Our target is the HicB-like antitoxin of toxin-antitoxin system domain-containing protein, from Bacteroidota.

Target sequence: MKKIIATLEWSKDGYGIWFEEFPNVFSFAHTIEEAKIKSKEVIEFSFEDENKKPAWLEKGFEIAIRFDTAGLLNYYQHIFTKRALSKVTGVNESLLSQYAMGVKKPGPKQRNKIEKGIHNLSRELQSISLV

Starting antibody Fv, numbered sequentially along each chain: VH: QVQLQESGAELVRPGASVKLSCKASGYTFTRYVMNWVKQRPGQGLEWIGNIEPKYDRINYNQKFKDKATLTVDKSSNTAYIQLSSPTSEDSAVYYCTRGQNKPDYWGQGTTLTVSA VL: DIQLTQSPALMSASPGEKVTMTCSASSSVRAVYWYQQKPRSSPKPWIYLTNKLASGVPARFSGSGSGTSYSLTISSMEAEDAATYYCQQMSYLPLTFGGGTKLELK

In silico complex, binder last:
């Protein structure tokens, strides 16, 4: 199945949506769920005037979401405290707050720490069983 | 044969609310975002905001948040901009433009004059 | 907000001259869009995605750039190219335009 990466860039007004594979296609959404729906629609609409359409458009395709760091942190601030995210990622709480506000952008090392921390938590949560 | 037909020129008194229209044809209205752009003589182009007709979702430039109200009528494929309490600073040409995947169509513009 | 600064604000060129105008962004954008506007007319899409010509735009026009620095070039000026050119970014809200470069025939 064809997979199209939608990149979400957070701002105080919501998420800008763009696609490396379709650089002339863009959209905006206020939530990640809305972003998934609109990403699929705007890709479909971009072929509305095309005589030939790719086969994957009819067969179906999936949208995979990729965040900027601010987008990810603002999403998880509704779920976890800054302190919790600091413990999960190993990144200083004050620095995470600066990333979430967009005052500072993380370099590759800090992005990797944040991403790895989130992935480690995901694996831990998947292993939970209740009695 | 996409067309964006804007309403005719308007002359209004200061403070008298005004509503400008942009009628779209030649495409599926709900599939594209409609933007509004202001142009004062000698001051270039300013983005006012846009509206997504399918979701009734609006994004305003904060500069215009308390000045402009964007709406659509999906049954007539028409977008509207309403300007509250107009002043001489609101005298400008107002354009609608379709801009979702290619910024490819502009209306002809509506000249608004707010008399002193 | 992303501020776009166009330079020069006003320029002249004789027929056949190479023309280059610039658009500088206050922070990195993914692409810029260019519009041509003549007096008493709406802006016309001219170049999209930094370097792709809109339908009907003569091949003498080109665009280039990345990050914060973009340009529009006319390889050989013609009389019909006299107009005001605006750049725009669509990477971040609010959408913003440059102040324009007015190109006059010398």
């Amino acid at each position: 199945m064809k997979k199209i990466i939608a990149t979400l860039e957070w701002s105080k007004d919501g998420y800008g949506i763009w696609f490396e594979e379709f650089p002339n296609v863009f959209s905006f959404a206020h939530t990640i769920e809305e972003a998934k729906i609109k990403s699929k629609e705007v890709i479909e609409f971009s072929f509305e005037d095309e005589n030939k359409k790719p086969a994957w458009l009819e067969k179906g395709f999936e949208i995979a979401i990729r965040f900027d760091t601010a987008g990810l942190l603002n999403y998880y601030q509704h779920i976890f405290t800054k302190r919790a995210l600091s413990k999960v990622t190993g990144v200083n709480e004050s620095l995470l707050s600066q990333y979430a506000m967009g005052v500072k952008k993380p370099g590759p090392k800090q992005r990797n720490k944040i991403e790895k921390g989130i992935h480690n938590l995901s694996r831990e949560l998947q292993s939970i069983s209740l009695v | 044969q996409v067309q964006l037909q804007e309403s005719g020129a308007e002359l209004v008194r200061p403070g008298a609310s005004v509503k400008l229209s942009c009628k779209a044809s030649g495409y599926t209205f709900t599939r594209y975002v409609m933007n509004w752009v202001k142009q004062r003589p000698g001051q270039g182009l300013e983005w006012i905001g846009n509206i997504e007709p399918k979701y009734d979702r609006i994004n305003y430039n904060q500069k215009f948040k308390d000045k402009a109200t964007l709406t659509v009528d999906k049954s007539s494929n028409t977008a509207y901009i309403q300007l509250s309490s107009p002043t001489s600073e609101d005298s400008a040409v107002y354009y609608c433009t379709r801009g979702q995947n290619k910024p490819d169509y502009w209306g002809q513009g509506t000249t608004l004059t707010v008399s002193a | 907000d992303i501020q776009l600064t166009q330079s020069p604000a006003l320029m002249s060129a004789s027929p056949g001259e190479k023309v280059t105008m610039t658009c500088s962004a206050s922070s990195s954008v993914r692409a810029v869009y260019w519009y041509q506007q003549k007096p008493r007319s709406s802006p016309k899409p001219w170049i999209y995605l930094t370097n792709k010509l809109a339908s009907g735009v003569p091949a003498r026009f080109s665009g280039s750039g990345s990050g914060t620095s973009y340009s529009l070039t006319i390889s050989s000026m013609e009389a019909e190219d006299a107009a005001t050119y605006y750049c725009q970014q669509m990477s971040y809200l609010p959408l913003t335009f440059g102040g324009g470069t007015k190109l006059e025939l010398k």

Every structure and binding effect here was predicted by computer, and none was measured at the bench.

## Trial 1: heavy-chain 55 and 57, light-chain 93

We began with heavy-chain Y55→I/R57→H and light-chain L93→F. Y55 lay against the target's K38 and hydrogen-bonded to E41, R57 engaged its H30 and E34, and L93 rested on its F28.

When these swaps entered the parent sequence, predicted binding weakened. No reliable pose emerged, so there were no new contacts to read. Losing tyrosine's hydroxyl and arginine's salt bridge to E34 may have loosened the hold on the target's charged helix.

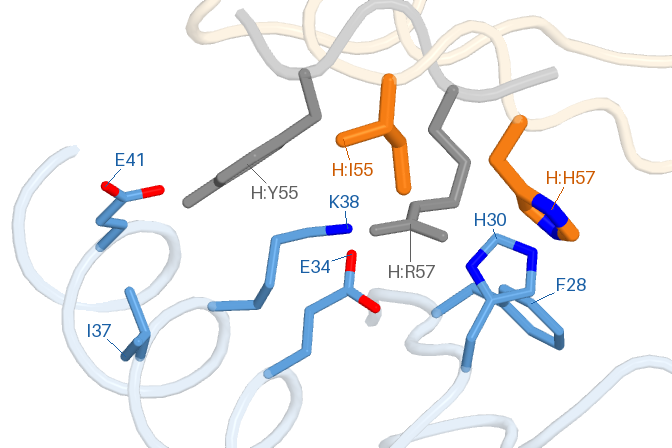
Heavy-chain Y55→I/R57→H near the target's H30, E34, K38 and E41, with old side chains gray, new ones orange and target residues blue. The close-ups each come from a single predicted structure, whose polar contacts are dashed; some don't hold up in repeat predictions, and the text doesn't count them.

## Trial 2: heavy-chain 59 and 100, light-chain 92

Next came heavy-chain N59→S/Q100→M and light-chain Y92→V. N59 grazed the target's H30, Q100 sat on its V42, and Y92 both pressed against and hydrogen-bonded to its E9.

Had these been adopted, the target would have been held more weakly, by prediction. The model could not settle on a placement. Valine lacks tyrosine's reach and hydroxyl, which made it a plausible but unproven cause.

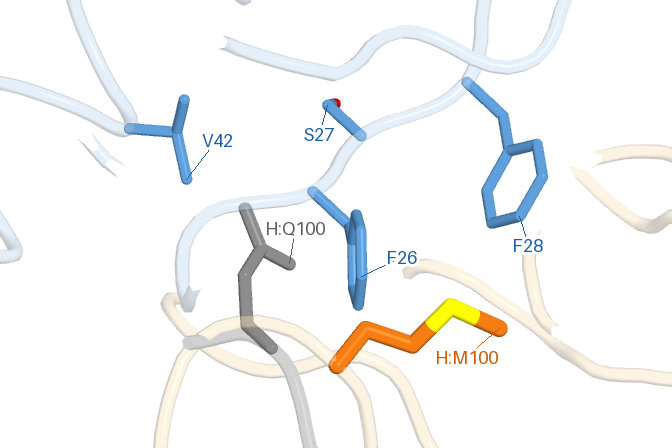
Heavy-chain Q100→M with the target's F26, S27, F28 and V42.

## Trial 3: heavy-chain 32, light-chain 33

Here the swaps were heavy-chain Y32→M and light-chain Y33→F. Y32 hydrogen-bonded to the target's E48, while Y33 had no stable contact.

What happened to computed binding was that it stayed put. Neither new residue kept a hold on the target, the pose shifted, and heavy-chain R31 lost its salt bridge to the target's E48. Those polar links seemed dispensable.

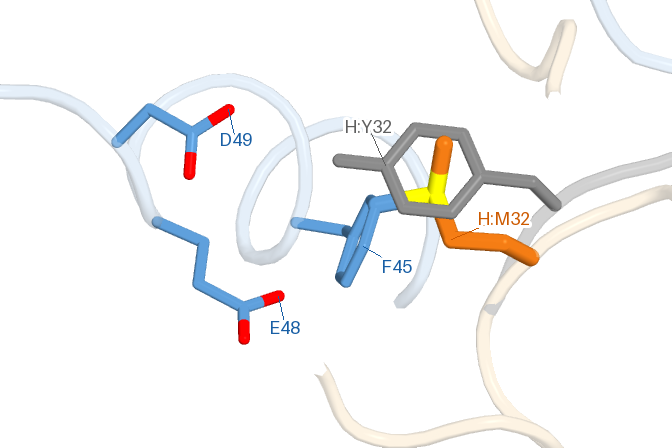
Heavy-chain Y32→M beside the target's F45, E48 and D49.

## Trial 4: heavy-chain 32, light-chain 31

This trial paired heavy-chain Y32→G with light-chain A31→P. Again, Y32 bonded to the target's E48; A31 made no lasting contact.

According to the structural model, the pair greatly increased binding, and this became the parent sequence. P31 lay on the target's W18, while G32 only brushed its F45. The pose shifted: heavy-chain Q100 left the target's V42, heavy-chain Y27 and R98 closed onto F45, and the heavy-chain T28 backbone bonded to E48. Removing a bulky ring probably made room around F45, and proline offered tryptophan a nonpolar surface, though their contributions could not be separated.

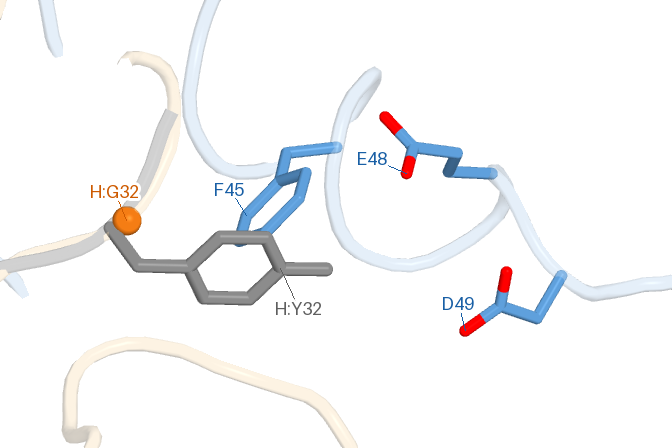
Heavy-chain Y32→G beside the target's F45, E48 and D49.

## Trial 5: heavy-chain 103, light-chain 30 and 93

Now consider heavy-chain P103→G and light-chain R30→T/L93→Y. P103 skimmed the target's N24, R30 lay on its W18 close to the positive R66, and L93 met its F28.

When these were introduced, predicted binding improved, and all were carried forward. G103, T30 and Y93 kept the same partners, but the clash of charges with R66 was gone. That relief, a more flexible loop or aromatic packing on F28 could each have helped.

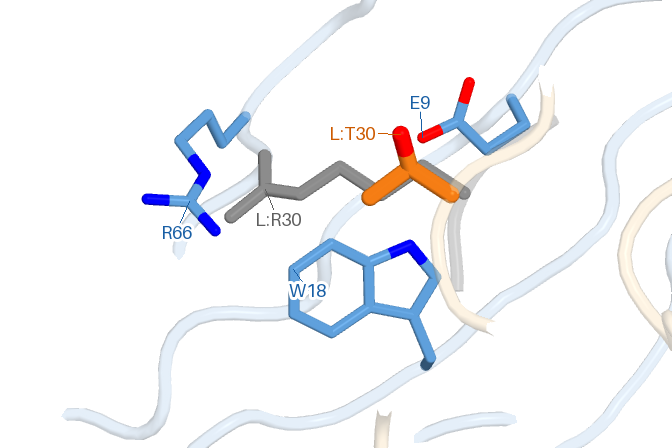
Light-chain R30→T with the target's E9, W18 and R66.

## Trial 6: light-chain 30 and 90

The swaps were light-chain T30→R/M90→I, where T30 touched the target's W18 and M90 its F26.

Had we taken them, the modelled grip would have been about as tight, so the parent stayed. R30 formed a salt bridge with the target's E9, I90 covered W18 and F26, and light-chain Y33 and L95 also reached F26. The extra contacts brought no clear gain, but arginine at 30 was apparently acceptable in this setting.

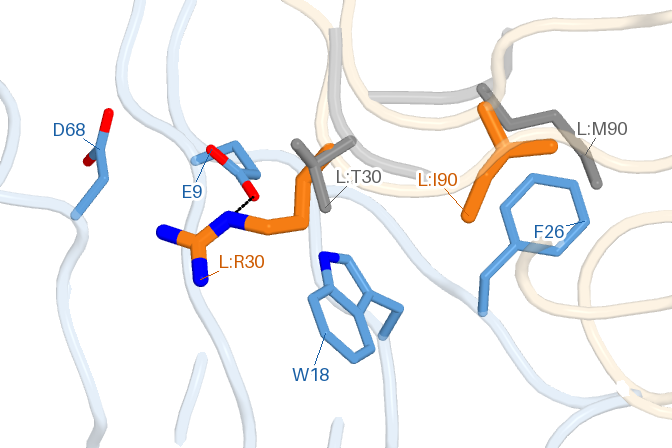
Light-chain T30→R/M90→I with the target's E9, W18, F26 and D68.

## Trial 7: heavy-chain 27, light-chain 93

We then had heavy-chain Y27→F with light-chain Y93→N. These tyrosines rested on the target's F45 and F28, respectively.

Predicted binding went down. F27 still met F45, whereas N93 left F28 for the target's D13. The likelier cost was that a short, polar side chain no longer covered F28, although the missing hydroxyl at 27 could also have mattered.

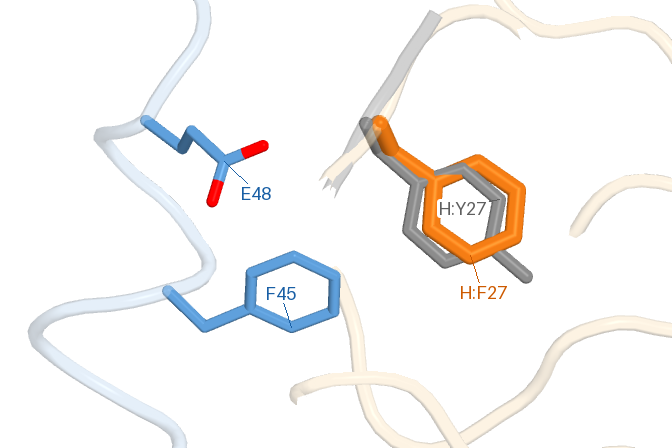
Heavy-chain Y27→F with the target's F45 and E48.

## Trial 8: heavy-chain 31, light-chain 49

Heavy-chain R31→N came with light-chain L49→D. R31 lay on the target's F45 and paired with E48, and L49 spanned its W18, E20 and P23.

In the structural model, binding decreased sharply. N31 kept only F45, D49 kept only P23, and light-chain K52 lost its salt bridge to the target's E20. Since R31's bridge had vanished harmlessly in trial 3, suspicion fell on aspartate, which put a negative charge on a largely nonpolar patch beside a glutamate.

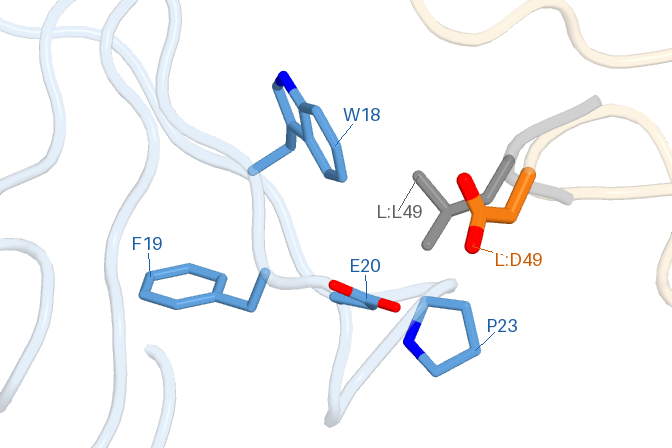
Light-chain L49→D with the target's W18, F19, E20 and P23.

## Trial 9: heavy-chain 54 and 57, light-chain 90

This set was heavy-chain K54→Y/R57→K and light-chain M90→S. K54 formed a salt bridge with the target's E41, R57 engaged its H30 and E34, and M90 covered its F26.

When these went into the parent sequence, predicted binding was greatly weakened, and no trustworthy pose remained. Any could have contributed: tyrosine removed a charge, lysine lacked arginine's broad hydrogen-bonding group, and serine offered F26 little nonpolar surface.

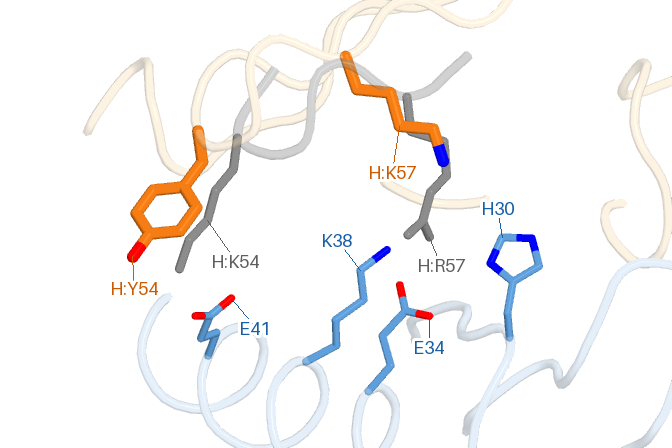
Heavy-chain K54→Y/R57→K with the target's H30, E34, K38 and E41.

## Trial 10: heavy-chain 99, light-chain 48 and 93

Next were heavy-chain G99→A and light-chain Y48→R/Y93→R. G99 just reached the target's F26, the framework residue Y48 lay on its P23 and N24, and Y93 met its F28.

Had these been kept, the model would have expected an equally tight hold. A99 pressed on F26, R48 touched P23 and hydrogen-bonded to N24, and R93 stayed on F28, while heavy-chain Q100 and K102 gave up some packing. Arginine's long, flat-ended side chain could perhaps stand in for a ring.

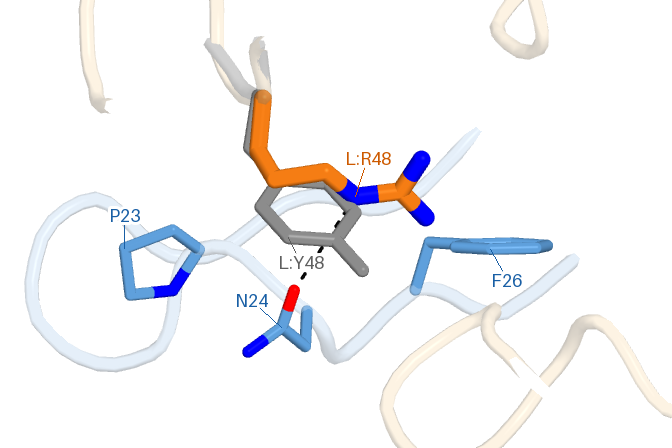
Light-chain Y48→R with the target's P23, N24 and F26.

## Trial 11: heavy-chain 52 and 101, light-chain 48

Here we had heavy-chain E52→D/N101→L and light-chain Y48→S. E52 paired with the target's K38 near the like-charged E34, N101 lay on its F45 and S46, and Y48 on its P23 and N24.

What computed binding did was fall. Yet D52 kept the salt bridge, L101 added packing on the target's V42 and a backbone bond to N24, and S48 touched P23 and bonded to N24. Heavy-chain K102 slipped off the target's S46, but the contacts did not really explain the decline.

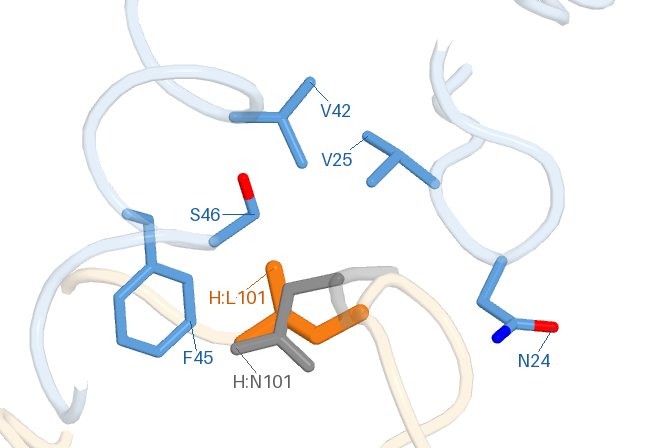
Heavy-chain N101→L with the target's N24, V25, V42, F45 and S46.

## Trial 12: heavy-chain 32 and 103, light-chain 30

Heavy-chain G32→Y/G103→P and light-chain T30→R restored starting residues. The glycines had lightly touched the target's F45 and N24, respectively, and T30 lay on its W18.

According to the model, binding decreased steeply. Y32 hydrogen-bonded to the target's E48 and F45 backbone, P103 met its N24 and F26, and R30 again approached its R66. Meanwhile, heavy-chain Y27, R98 and N101 all lost their packing on F45. Much as trial 4 suggested, bulk at 32 probably obstructed that cluster, though it was not tested alone.

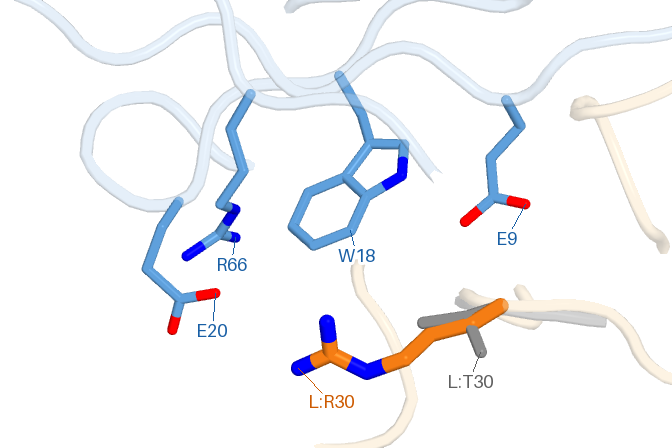
Light-chain T30→R with the target's E9, W18, E20 and R66.

## Trial 13: heavy-chain 100, light-chain 91

The swaps were heavy-chain Q100→G and light-chain S91→L. Q100 now lay along the target's F26 and S27, and S91 against its E9.

When they were introduced, predicted binding was essentially unchanged. G100 made a backbone hydrogen bond with F26, and L91 spread across the target's E9, G16, I17 and W18. These gains may simply have offset the loss of glutamine's packing.

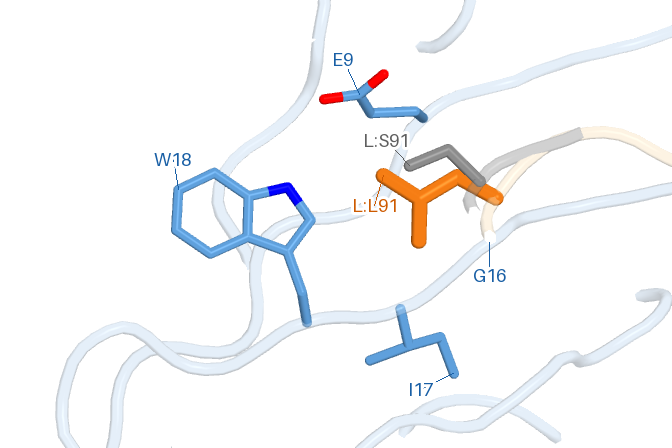
Light-chain S91→L with the target's E9, G16, I17 and W18.

## Trial 14: heavy-chain 26, light-chain 48

Heavy-chain G26→L accompanied light-chain Y48→W. G26 had no regular partner, and Y48 covered the target's P23 and N24.

Had the pair been adopted, the predicted hold would have been just as tight. L26 found no partner either, and W48 covered the same residues, so the larger ring apparently had nothing more to gain.

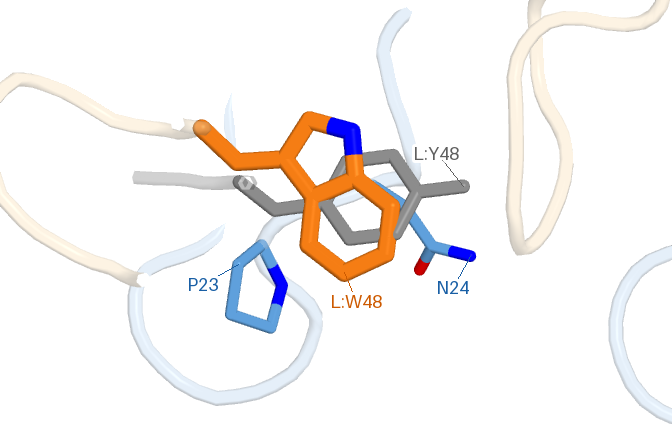
Light-chain Y48→W with the target's P23 and N24.

## Trial 15: heavy-chain 100, light-chain 49 and 91

Heavy-chain Q100→G returned, with light-chain L49→I/S91→P. Q100 touched the target's F26 and S27, L49 its W18, E20 and P23, and S91 its E9.

Computed binding stayed level. G100 again bonded to the F26 backbone, while I49 and P91 kept their predecessors' contacts. Unlike aspartate, isoleucine preserved the nonpolar character that position 49 seemed to need.

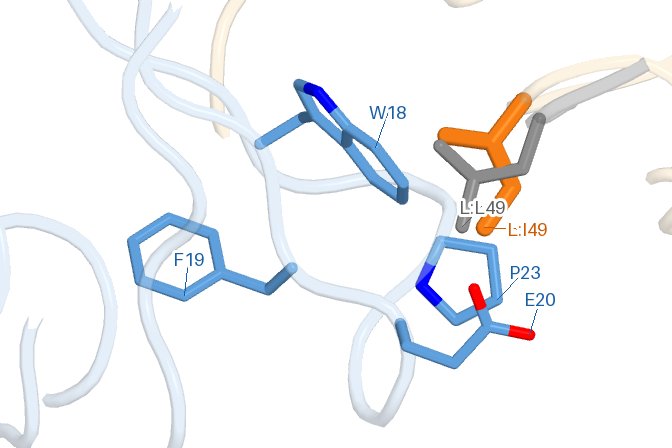
Light-chain L49→I with the target's W18, F19, E20 and P23.

## Trial 16: heavy-chain 27, light-chain 48

Then came heavy-chain Y27→W and light-chain Y48→H. Y27 rested on the target's F45, and Y48 on its P23 and N24.

According to the structural model, these left binding largely unaffected. Both new rings kept the old contacts, suggesting that neither site specifically required tyrosine.

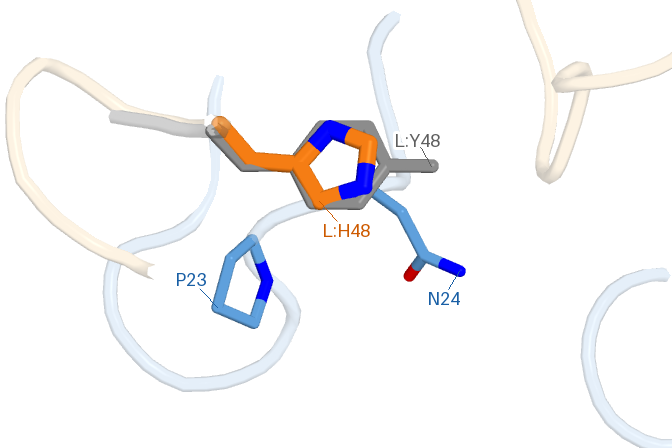
Light-chain Y48→H with the target's P23 and N24.

## Trial 17: light-chain 30 and 52

These swaps were light-chain T30→N/K52→M. T30 lay on the target's W18, while K52 touched its P23 and formed a salt bridge with E20.

When they entered the parent sequence, predicted binding was about the same. N30 hydrogen-bonded to the target's E9 as light-chain Y92 lost that bond, and light-chain S28 stopped packing on the target's K105. M52 kept only P23, so the bridge to E20 looked expendable.

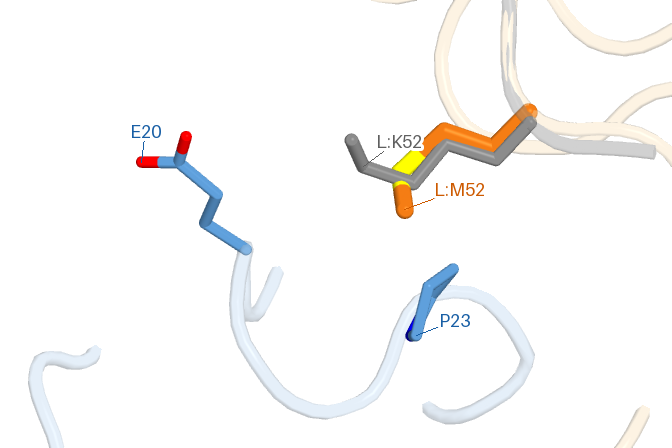
Light-chain K52→M with the target's E20 and P23.

## What this target wants

The best design came from trial 5, carrying heavy-chain Y32→G/P103→G and light-chain R30→T/A31→P/L93→Y. Its predicted binding was far better than the start's, with moderate confidence in the modelled interface.

Final sequence: VH: QVQLQESGAELVRPGASVKLSCKASGYTFTRGVMNWVKQRPGQGLEWIGNIEPKYDRINYNQKFKDKATLTVDKSSNTAYIQLSSPTSEDSAVYYCTRGQNKGDYWGQGTTLTVSA VL: DIQLTQSPALMSASPGEKVTMTCSASSSVTPVYWYQQKPRSSPKPWIYLTNKLASGVPARFSGSGSGTSYSLTISSMEAEDAATYYCQQMSYYPLTFGGGTKLELK

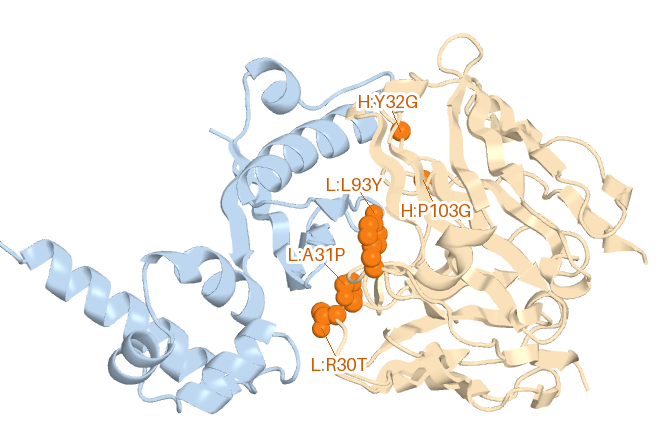
The whole final complex, with the target pale blue, the binder pale orange and side chains that differ from the start as orange spheres.

Swaps always came in groups, so the lessons for single positions are inferences. Above all, the predictions favored covering the target's aromatic residues. F45 was best enclosed by heavy-chain Y27, R31, R98 and N101, with glycine at 32 leaving room. W18 suited light-chain P31 and leucine or isoleucine at 49. F26 suited methionine or isoleucine at light-chain 90, and F28 a sizeable side chain such as tyrosine or arginine at light-chain 93.

On the target's charged helix, the predictions favored keeping heavy-chain E52 opposite K38, K54 and Y55 opposite E41, and R57 opposite E34 and H30. Light-chain Y92, facing the target's E9, also seemed worth retaining. Light-chain 30, 48 and 91 tolerated several substitutes without clear gain.

The predictions argued against tyrosine at heavy-chain 32, an acid at light-chain 49, and small polar residues at light-chain 90 or 93. Nor did they reward extra contacts for their own sake: the favored design fitted closely around the target's rings while keeping its charges matched.